Our starting design is an antibody Fv, a heavy and a light variable domain, set against an HTH cro/C1-type domain-containing protein. Nothing here rests on measurement: every structure and every effect is a prediction.

Here is the target: MVKVADLPSFDMAESLKTEEDIVMYLNMVLEDNDPAELAHALGVIAKARGMTQIANDAGIGREALYKALRQNSAPRFDTINRVVNAIGLKLTIQAP

And here is the starting design: VH: QVQLVQSGAEVKKPGASVKVSCKASGYSFKFVYINWMRQAPGQGLEWMGWISLDSGNTKYADKFQGRVTFTLDTSISTAYMELSRLRSDDTAVYYCARQRGFSYKKFYWGQGTLVTVSS VL: DVVMTQSPLSLPVTLGQPASISCRSSQSIDEDDPFHSFHWYLQKPGQSPQLLIYKVSNRYSGVPDRFSGSGSGTDFTLKISRVEAEDVGVYYCMQDDNGIFTFGQGTKLEIK

Predicted complex (target, then binder):
């Protein structure tokens, strides 16, 4: 269980308290159609939820997760999908 | 389509306060932060802090803690920065900048407000 | 307090020649931490600052490929391979540490 005290210590992360907030945030970021922004956003969520726990649930090492989501990263779709599933979400396709 | 419009230039005396407005346009303030920066003549940029347009939560840079207050009037989509106990070295152009979530790529700056503090 | 130190503060350059700007942070920047990042901004005359390079080395949309960024830890560099007249302005490095922003003093690039 991740306690509030275990989250990153900056005030901006408090807007990611609920699953619904995380969904809204990711959808907002996906509108930009920018893989680097998506990688960054997933990194923010993973750190807010607990980097070690997300890495374990995604089946990758903690350091590997950070490296996959850092600058200049074009993470593999497999990694993106694993992280999304580890935070409790599914990627779906919708017509515009 | 996103625009930030700041209030006009102000001239103040030492010891007074100034309140700069920043009107944000947009459909939703979820994950939106207004940052305040200033730039004294011939000097670099200085971050003063931010306010969440979603929650009204604030963060102040340590240098300004106790002198600056950020407020929000959601009915007119306007953020405010009030700086009290003005000194001559507070003379600067004050900027608001809209930040979307945690992305620093989505900073949209207002036009700046010159505040001059002189006796 | 975190300090970002740029060098040089004034950079006169002949048109068409390369330019290089250094930025040193008093705090090491952990690029593996998504809440800790380093960027370059350009403030052209009469304009507000604009993002130029984000997360050390990534060019923002519309930024010409003659701009490049590099570095790690405490030492970072912005390079312009061939300076154009439109590159005139003040260049700032900036560190974002958990929503606390720190700018360098600025480097004024001029055509001599």
């Amino acid at each position: 269980m991740v306690k509030v005290a275990d989250l990153p210590s900056f005030d901006m992360a408090e807007s990611l308290k609920t699953e619904e907030d995380i969904v809204m945030y990711l959808n907002m970021v996906l509108e930009d159609n920018d893989p680097a922004e998506l990688a960054h956003a997933l990194g923010v969520i993973a750190k807010a939820r607990g980097m070690t726990q997300i890495a374990n649930d995604a089946g990758i090492g903690r350091e590997a997760l950070y490296k996959a989501l850092r600058q200049n990263s074009a993470p593999r779709f497999d990694t993106i999908n694993r992280v999304v599933n580890a935070i409790g979400l599914k990627l779906t396709i919708q017509a515009p | 389509q996103v625009q930030l419009v700041q209030s006009g230039a102000e001239v103040k005396k030492p010891g007074a306060s100034v309140k700069v407005s920043c009107k944000a346009s947009g459909y939703s303030f979820k994950f939106v932060y207004i940052n305040w920066m200033r730039q004294a003549p011939g000097q670099g940029l200085e971050w003063m802090g931010w306010i969440s347009l979603d929650s009204g939560n604030t963060k102040y840079a340590d240098k300004f803690q106790g002198r600056v207050t950020f407020t929000l009037d959601t009915s007119i989509s306007t953020a405010y920065m009030e700086l009290s106990r003005l000194r001559s070295d507070d003379t600067a152009v004050y900027y608001c900048a809209r930040q979307r979530g945690f992305s620093y790529k989505k900073f949209y700056w207002g036009q700046g407000t010159l505040v001059t503090v002189s006796s | 307090d975190v300090v970002m130190t740029q060098s040089p503060l004034s950079l006169p350059v002949t048109l068409g020649q390369p330019a290089s700007i250094s930025c040193r942070s008093s705090q090491s920047i952990d690029e593996d931490d998504p809440f800790h990042s380093f960027h370059w901004y350009l403030q052209k005359p009469g304009q507000s600052p604009q993002l130029l390079i984000y997360k050390v080395s990534n060019r923002y949309s519309g930024v010409p490929d003659r701009f490049s960024g590099s570095g790690s830890g405490t030492d970072f560099t912005l390079k312009i391979s061939r300076v154009e007249a439109e590159d005139v302005g003040v260049y700032y490095c900036m560190q974002d540490d958990n929503g606390i922003f720190t700018f360098g003093q600025g480097t004024k690039l001029e055509i001599k």

We number residues sequentially along each chain, without an antibody numbering scheme. Heavy F31 and F102 lie on a largely hydrophobic surface that includes target L16 and Y25. Nearby, heavy R100, K105 and K106 face an acidic stretch around target D32 and D34. The first light-chain loop reverses the charges: light E31 and D32 pair with target R70, and light D33 with target K47, while light P34 and F35 rest along the helix carrying that lysine.

Each mutant is made from the best design so far, the incumbent, and judged against it.

## Heavy K106R

We begin with heavy K106R, and computed binding stays about the same. The lysine, in CDR-H3, forms a salt bridge with target D32. Arginine keeps the charge but finds no lasting partner. Elsewhere, light D32 settles against target R70 and light N58 gains a hydrogen bond to target N72, which may offset the loss. We keep the starting design.

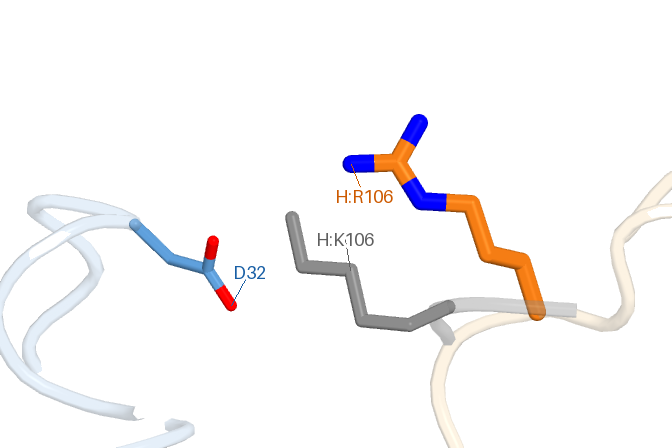
Heavy K106R beside target D32, with the old side chain in gray, the new one in orange and the target in blue. These views use one predicted model apiece and draw its polar contacts as dashes; the discussion ignores those that don't recur across predictions.

## Light E31W

Light E31W is predicted to leave binding much as it was. In CDR-L1, a salt bridge to target R70 gives way to a tryptophan lying against target Q71 and N72. The light chain picks up hydrogen bonds to target D34, Q71 and N72, while heavy F102 loses its backbone hydrogen bond to target H40. It looks like an even trade, and the glutamate stays.

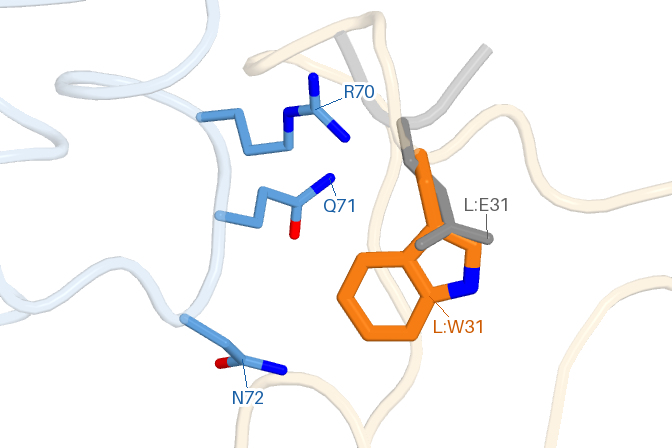
Light E31W with target R70, Q71 and N72.

## Light S57N

With light S57N, computed binding hardly moves. Neither serine nor asparagine holds a contact with the target from this CDR-L2 position, so exchanging one small polar group for another plausibly has little to act on. The incumbent stands.

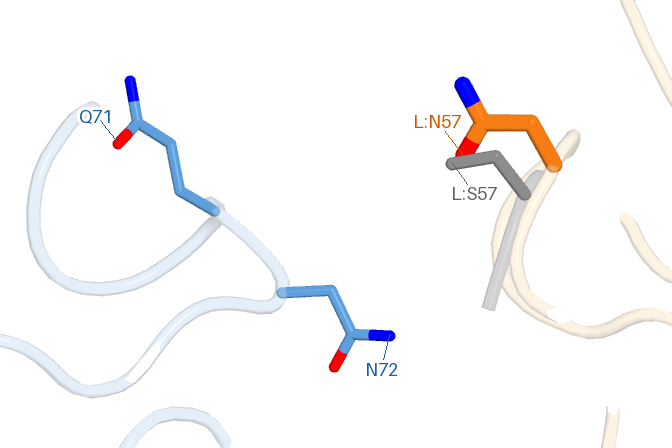
Light S57N near target Q71 and N72.

## Light Y54E

Light Y54E is predicted neither to stabilize nor to destabilize the complex appreciably. This framework tyrosine leans on target A36, whereas glutamate only grazes target N72. The contact between ring and alanine seems to be worth little, and the change is set aside.

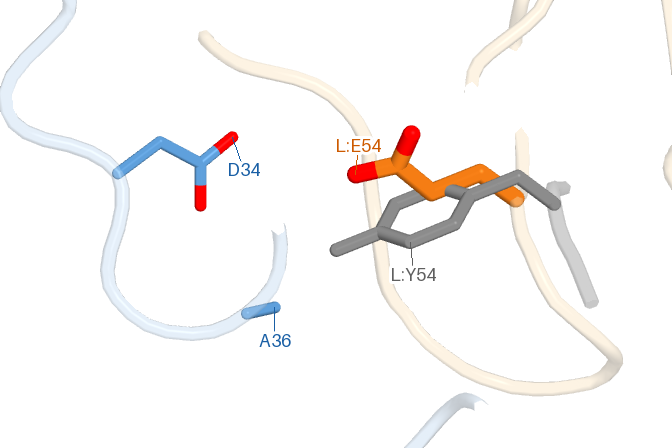
Light Y54E with target D34 and A36.

## Heavy Q99V

Heavy Q99V makes no real difference to computed binding. The glutamine, early in CDR-H3, just brushes target M12. A hydrophobic group might suit a methionine, but valine is shorter and makes no persistent contact. We stay with glutamine.

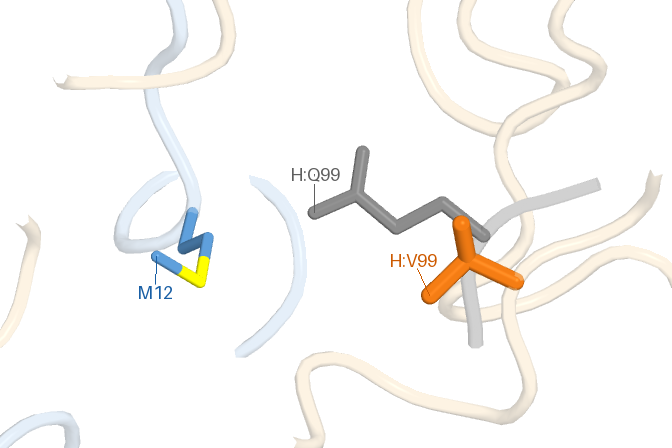
Heavy Q99V near target M12.

## Light S57T

Light S57T leaves predicted binding level with the incumbent's. Threonine, like the serine it replaces, does not engage the target. Across the interface, heavy R100 loses its salt bridge to target D32, at no evident cost. The serine remains.

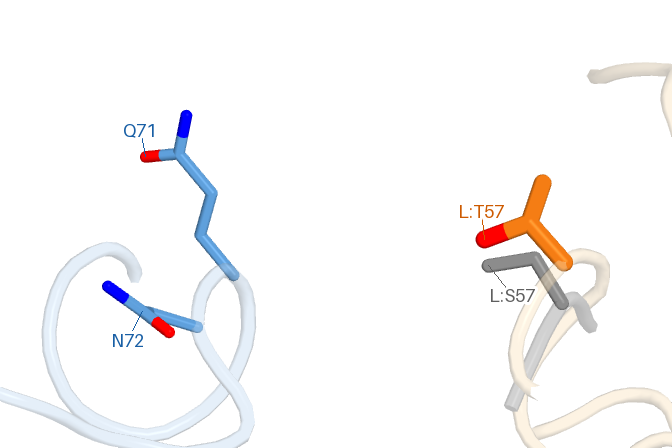
Light S57T near target Q71 and N72.

## Light Y54A

For light Y54A, computed binding is essentially unchanged. Removing the ring removes the contact with target A36, and alanine makes none in its place. Together with the glutamate mutant, this suggests that the tyrosine contributes little, though we gain nothing by replacing it and so keep it.

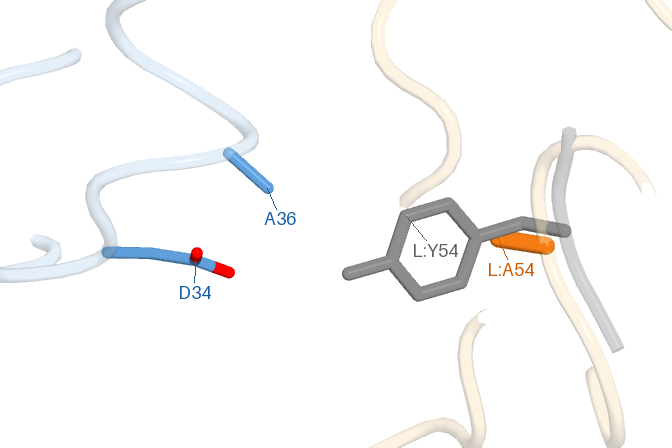
Light Y54A with target D34 and A36.

## Light P34Q

Light P34Q comes out about even in computed binding. The proline fits CDR-L1 against target G43, K47 and Y66. The mutant cannot be placed reliably, so we do not know what glutamine does there, and should be wary of calling the position tolerant. Proline is retained.

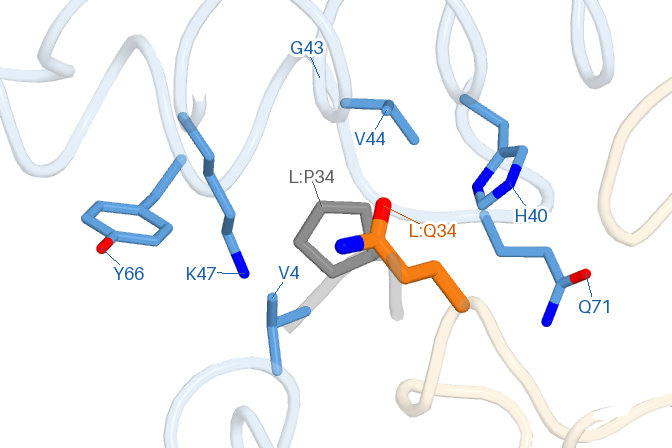
Light P34Q among target residues including G43, V44, K47 and Y66.

## Heavy F31S

Heavy F31S is predicted to weaken binding. Consider what this CDR-H1 ring covers: target S15, L16, D21, M24, Y25 and M28. Serine is small and polar, and probably leaves that mostly hydrophobic patch unfilled. That is an inference from the old contacts, since the mutant's own pose is uncertain. We keep the phenylalanine.

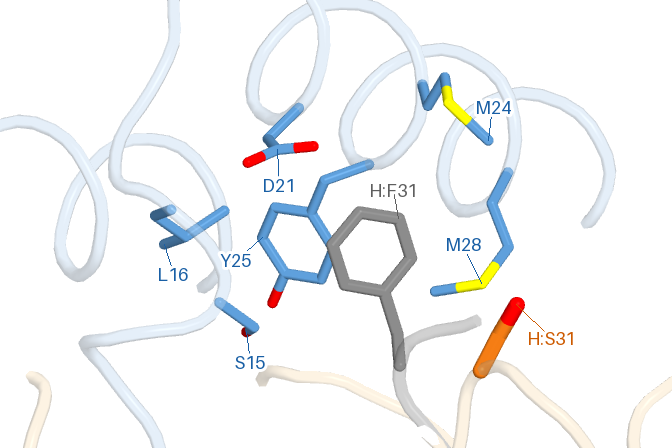
Heavy F31S, overlaid on the incumbent's pose, with target S15, L16, D21, M24, Y25 and M28.

## Light F35Y

With light F35Y, computed binding goes up. The phenylalanine in CDR-L1 rests on target V44 and K47. Tyrosine preserves those contacts, reaches target A13 and forms a hydrogen bond to the backbone of target V44. Its neighbor, light P34, now meets that valine too. The likely lesson is that a hydroxyl can add a polar contact without sacrificing the ring's packing. This mutant becomes the incumbent.

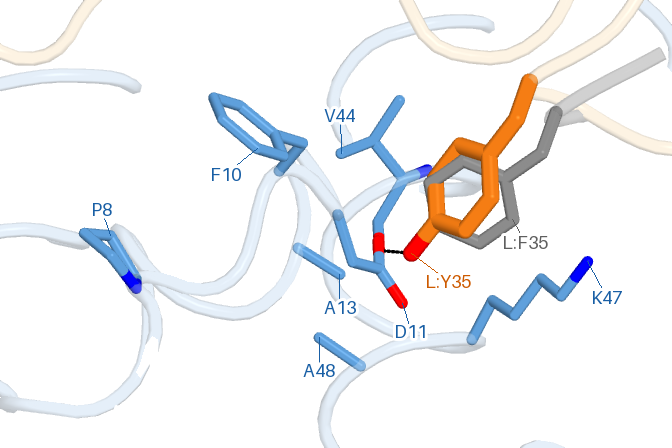
Light F35Y among target residues including D11, A13, V44 and K47.

## Heavy K30N

Heavy K30N is predicted to destabilize the complex. This CDR-H1 lysine pairs its charge with target D21 and lies against target M24. Asparagine, shorter and neutral, merely skims target M28. New hydrogen bonds appear, from heavy Y33 and N57 to target D11 and from heavy Y104 to the backbone of target A36, but they apparently do not repay the loss. The lysine stays.

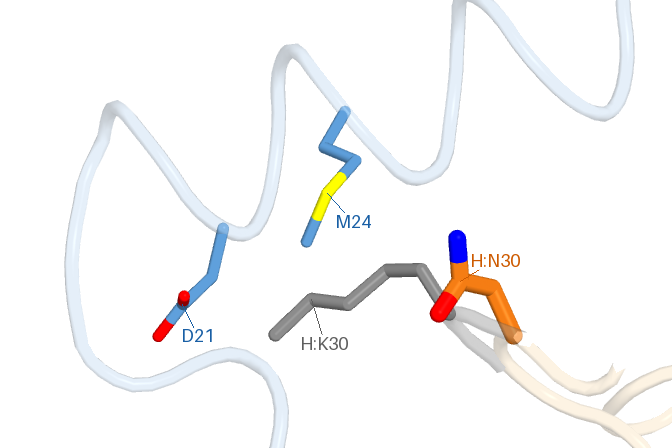
Heavy K30N with target D21 and M24.

## Heavy S103K

Heavy S103K sends computed binding sharply down. The serine, in CDR-H3, donates a hydrogen bond to target E37. You might expect lysine to welcome an acidic neighbor, yet no dependable pose emerges for the mutant. Perhaps the long side chain has no room here, though we have no new contacts to confirm that. The change is dropped.

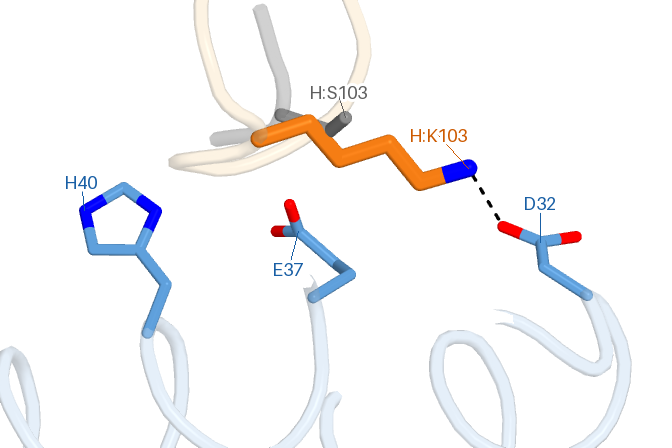
Heavy S103K with target D32, E37 and H40.

## Heavy G101L

Heavy G101L is predicted to strengthen binding. Glycine leaves this part of CDR-H3 scarcely touching target Y25. Leucine nestles among target M12, S15, L16 and Y25, and its backbone makes a hydrogen bond to that tyrosine.

The surroundings adjust. Heavy F102 gives up target L16 and Y25, heavy N57 meets target F10, and heavy Y33 and K59 form hydrogen bonds to target S15 and S9, respectively. Most plausibly, leucine fills hydrophobic space that glycine left underused. We carry it forward alongside light F35Y.

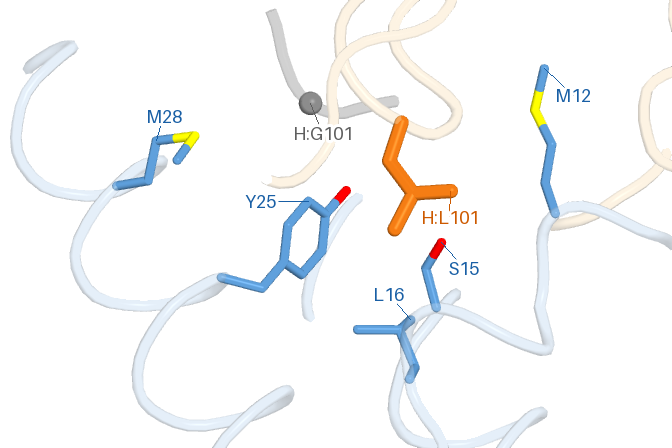
Heavy G101L with target M12, S15, L16, Y25 and M28.

## Heavy F107Q

Heavy F107Q is predicted to stabilize the complex by a large margin. Yet neither residue at this CDR-H3 position keeps any contact with the target. The differences lie elsewhere: heavy F31 gains contact with target L16, heavy K105 with target D32, and light P34 makes a backbone hydrogen bond to target H40. Meanwhile the hydrogen bonds to target S15 and S9 disappear, as does a contact between heavy W50 and target D11.

These shifts do not clearly explain so large an effect. Glutamine may alter how the loop is seated, but that is conjecture. The change joins the incumbent.

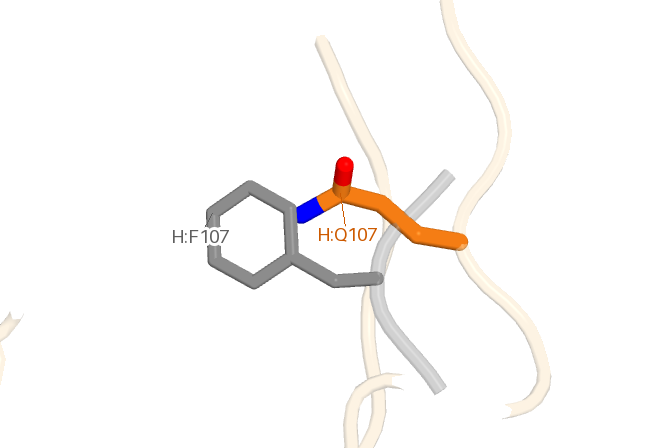
Heavy F107Q, with no target residue near enough to be drawn.

## Heavy N57S

After heavy N57S, computed binding is about where it was. The CDR-H2 asparagine has only a glancing contact with target E14 in the incumbent, and serine holds none. There seems to be little to lose, and the incumbent is unchanged.

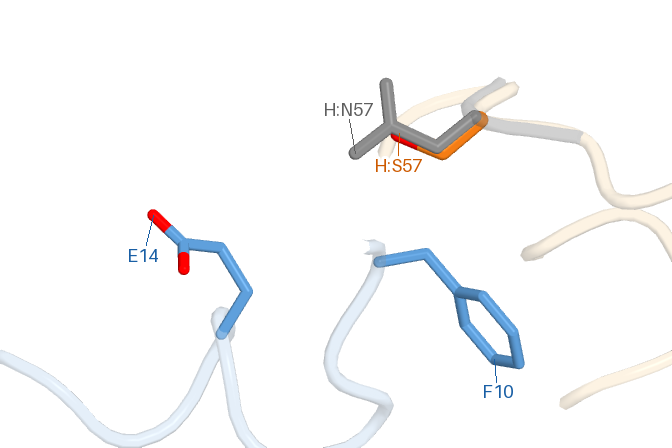
Heavy N57S near target F10 and E14.

## Heavy F102V

Heavy F102V brings computed binding down. The CDR-H3 phenylalanine spans target M12, A13 and V44, and valine reaches only the last of these. Light Y35 also shifts, leaving target D11 for target F10 and the backbone of target V44, while light N98 loses a hydrogen bond to the backbone of target F10. Being hydrophobic appears insufficient here without the ring's reach. We keep phenylalanine.

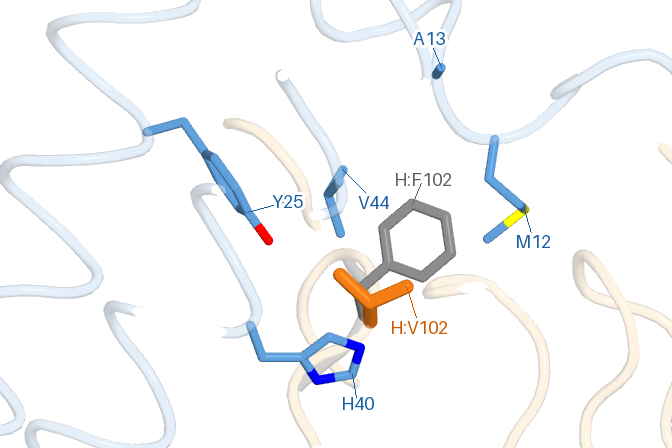
Heavy F102V with target M12, A13, Y25, H40 and V44.

## Light N58R

Light N58R has little effect on predicted binding. The CDR-L2 asparagine forms a hydrogen bond to target N72. Arginine rests against that residue instead and adds a salt bridge to target D34. The new pair may only just cover the lost bond and the cost of ordering a flexible side chain. It is not carried forward.

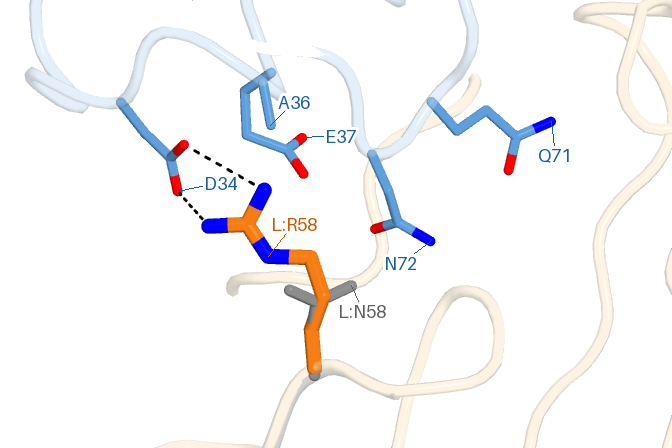
Light N58R among target residues including D34, E37 and N72.

## Heavy S103N

With heavy S103N, computed binding holds roughly steady. In this incumbent, serine only brushes target D32 and E37. Asparagine makes a hydrogen bond to target D32, but heavy R100 loses its salt bridge to the same residue, and some packing is rearranged around target M12, A13 and M28. A compact polar group seems acceptable where lysine was not, although lysine was tried in an earlier incumbent. Serine stays.

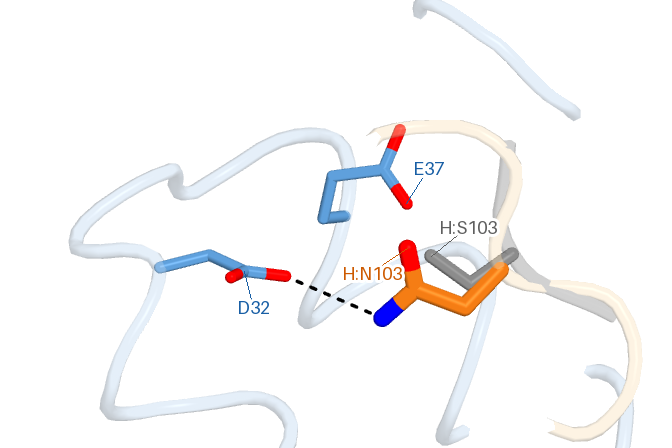
Heavy S103N with target D32 and E37.

## The resulting design

The best design overall combines heavy G101L/F107Q with light F35Y, and its computed binding is far above that of the start.

Here is its sequence: VH: QVQLVQSGAEVKKPGASVKVSCKASGYSFKFVYINWMRQAPGQGLEWMGWISLDSGNTKYADKFQGRVTFTLDTSISTAYMELSRLRSDDTAVYYCARQRLFSYKKQYWGQGTLVTVSS VL: DVVMTQSPLSLPVTLGQPASISCRSSQSIDEDDPYHSFHWYLQKPGQSPQLLIYKVSNRYSGVPDRFSGSGSGTDFTLKISRVEAEDVGVYYCMQDDNGIFTFGQGTKLEIK

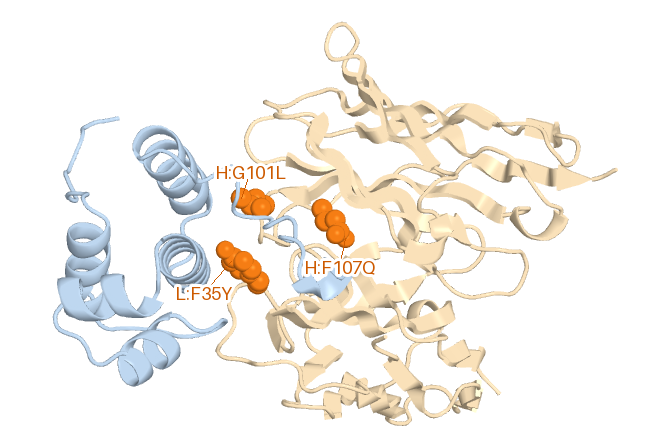
The whole final complex, with the target in pale blue, the binder in pale orange and the side chains that differ from the start as orange spheres.

So what does this target want from a binder? The final interface is modelled with confidence, and the predictions favor large hydrophobic side chains over target M12, L16, Y25, M28 and V44: rings at heavy 31 and 102, and leucine at heavy 101. At light 35 they favor tyrosine, which combines packing with a hydrogen bond, made to target D11 in the final design. They also strongly favor glutamine over phenylalanine at heavy 107, apparently for an indirect reason.

Around that core, they favor lysine at heavy 30, opposite target D21. The design also retains basic heavy residues facing target D32 and D34, and acidic light residues facing target K47 and R70. Not every salt bridge matters equally, however: losing one at heavy 106 or light 31, or adding one at light 58, barely alters computed binding, and the changes at light 54 and 57 and heavy 57 and 99 offer as little.

Finally, the predictions argue against shrinking the rings at heavy 31 and 102, against trading heavy K30 for a short neutral residue, and against a long, charged side chain at heavy 103, where they favor something small and polar.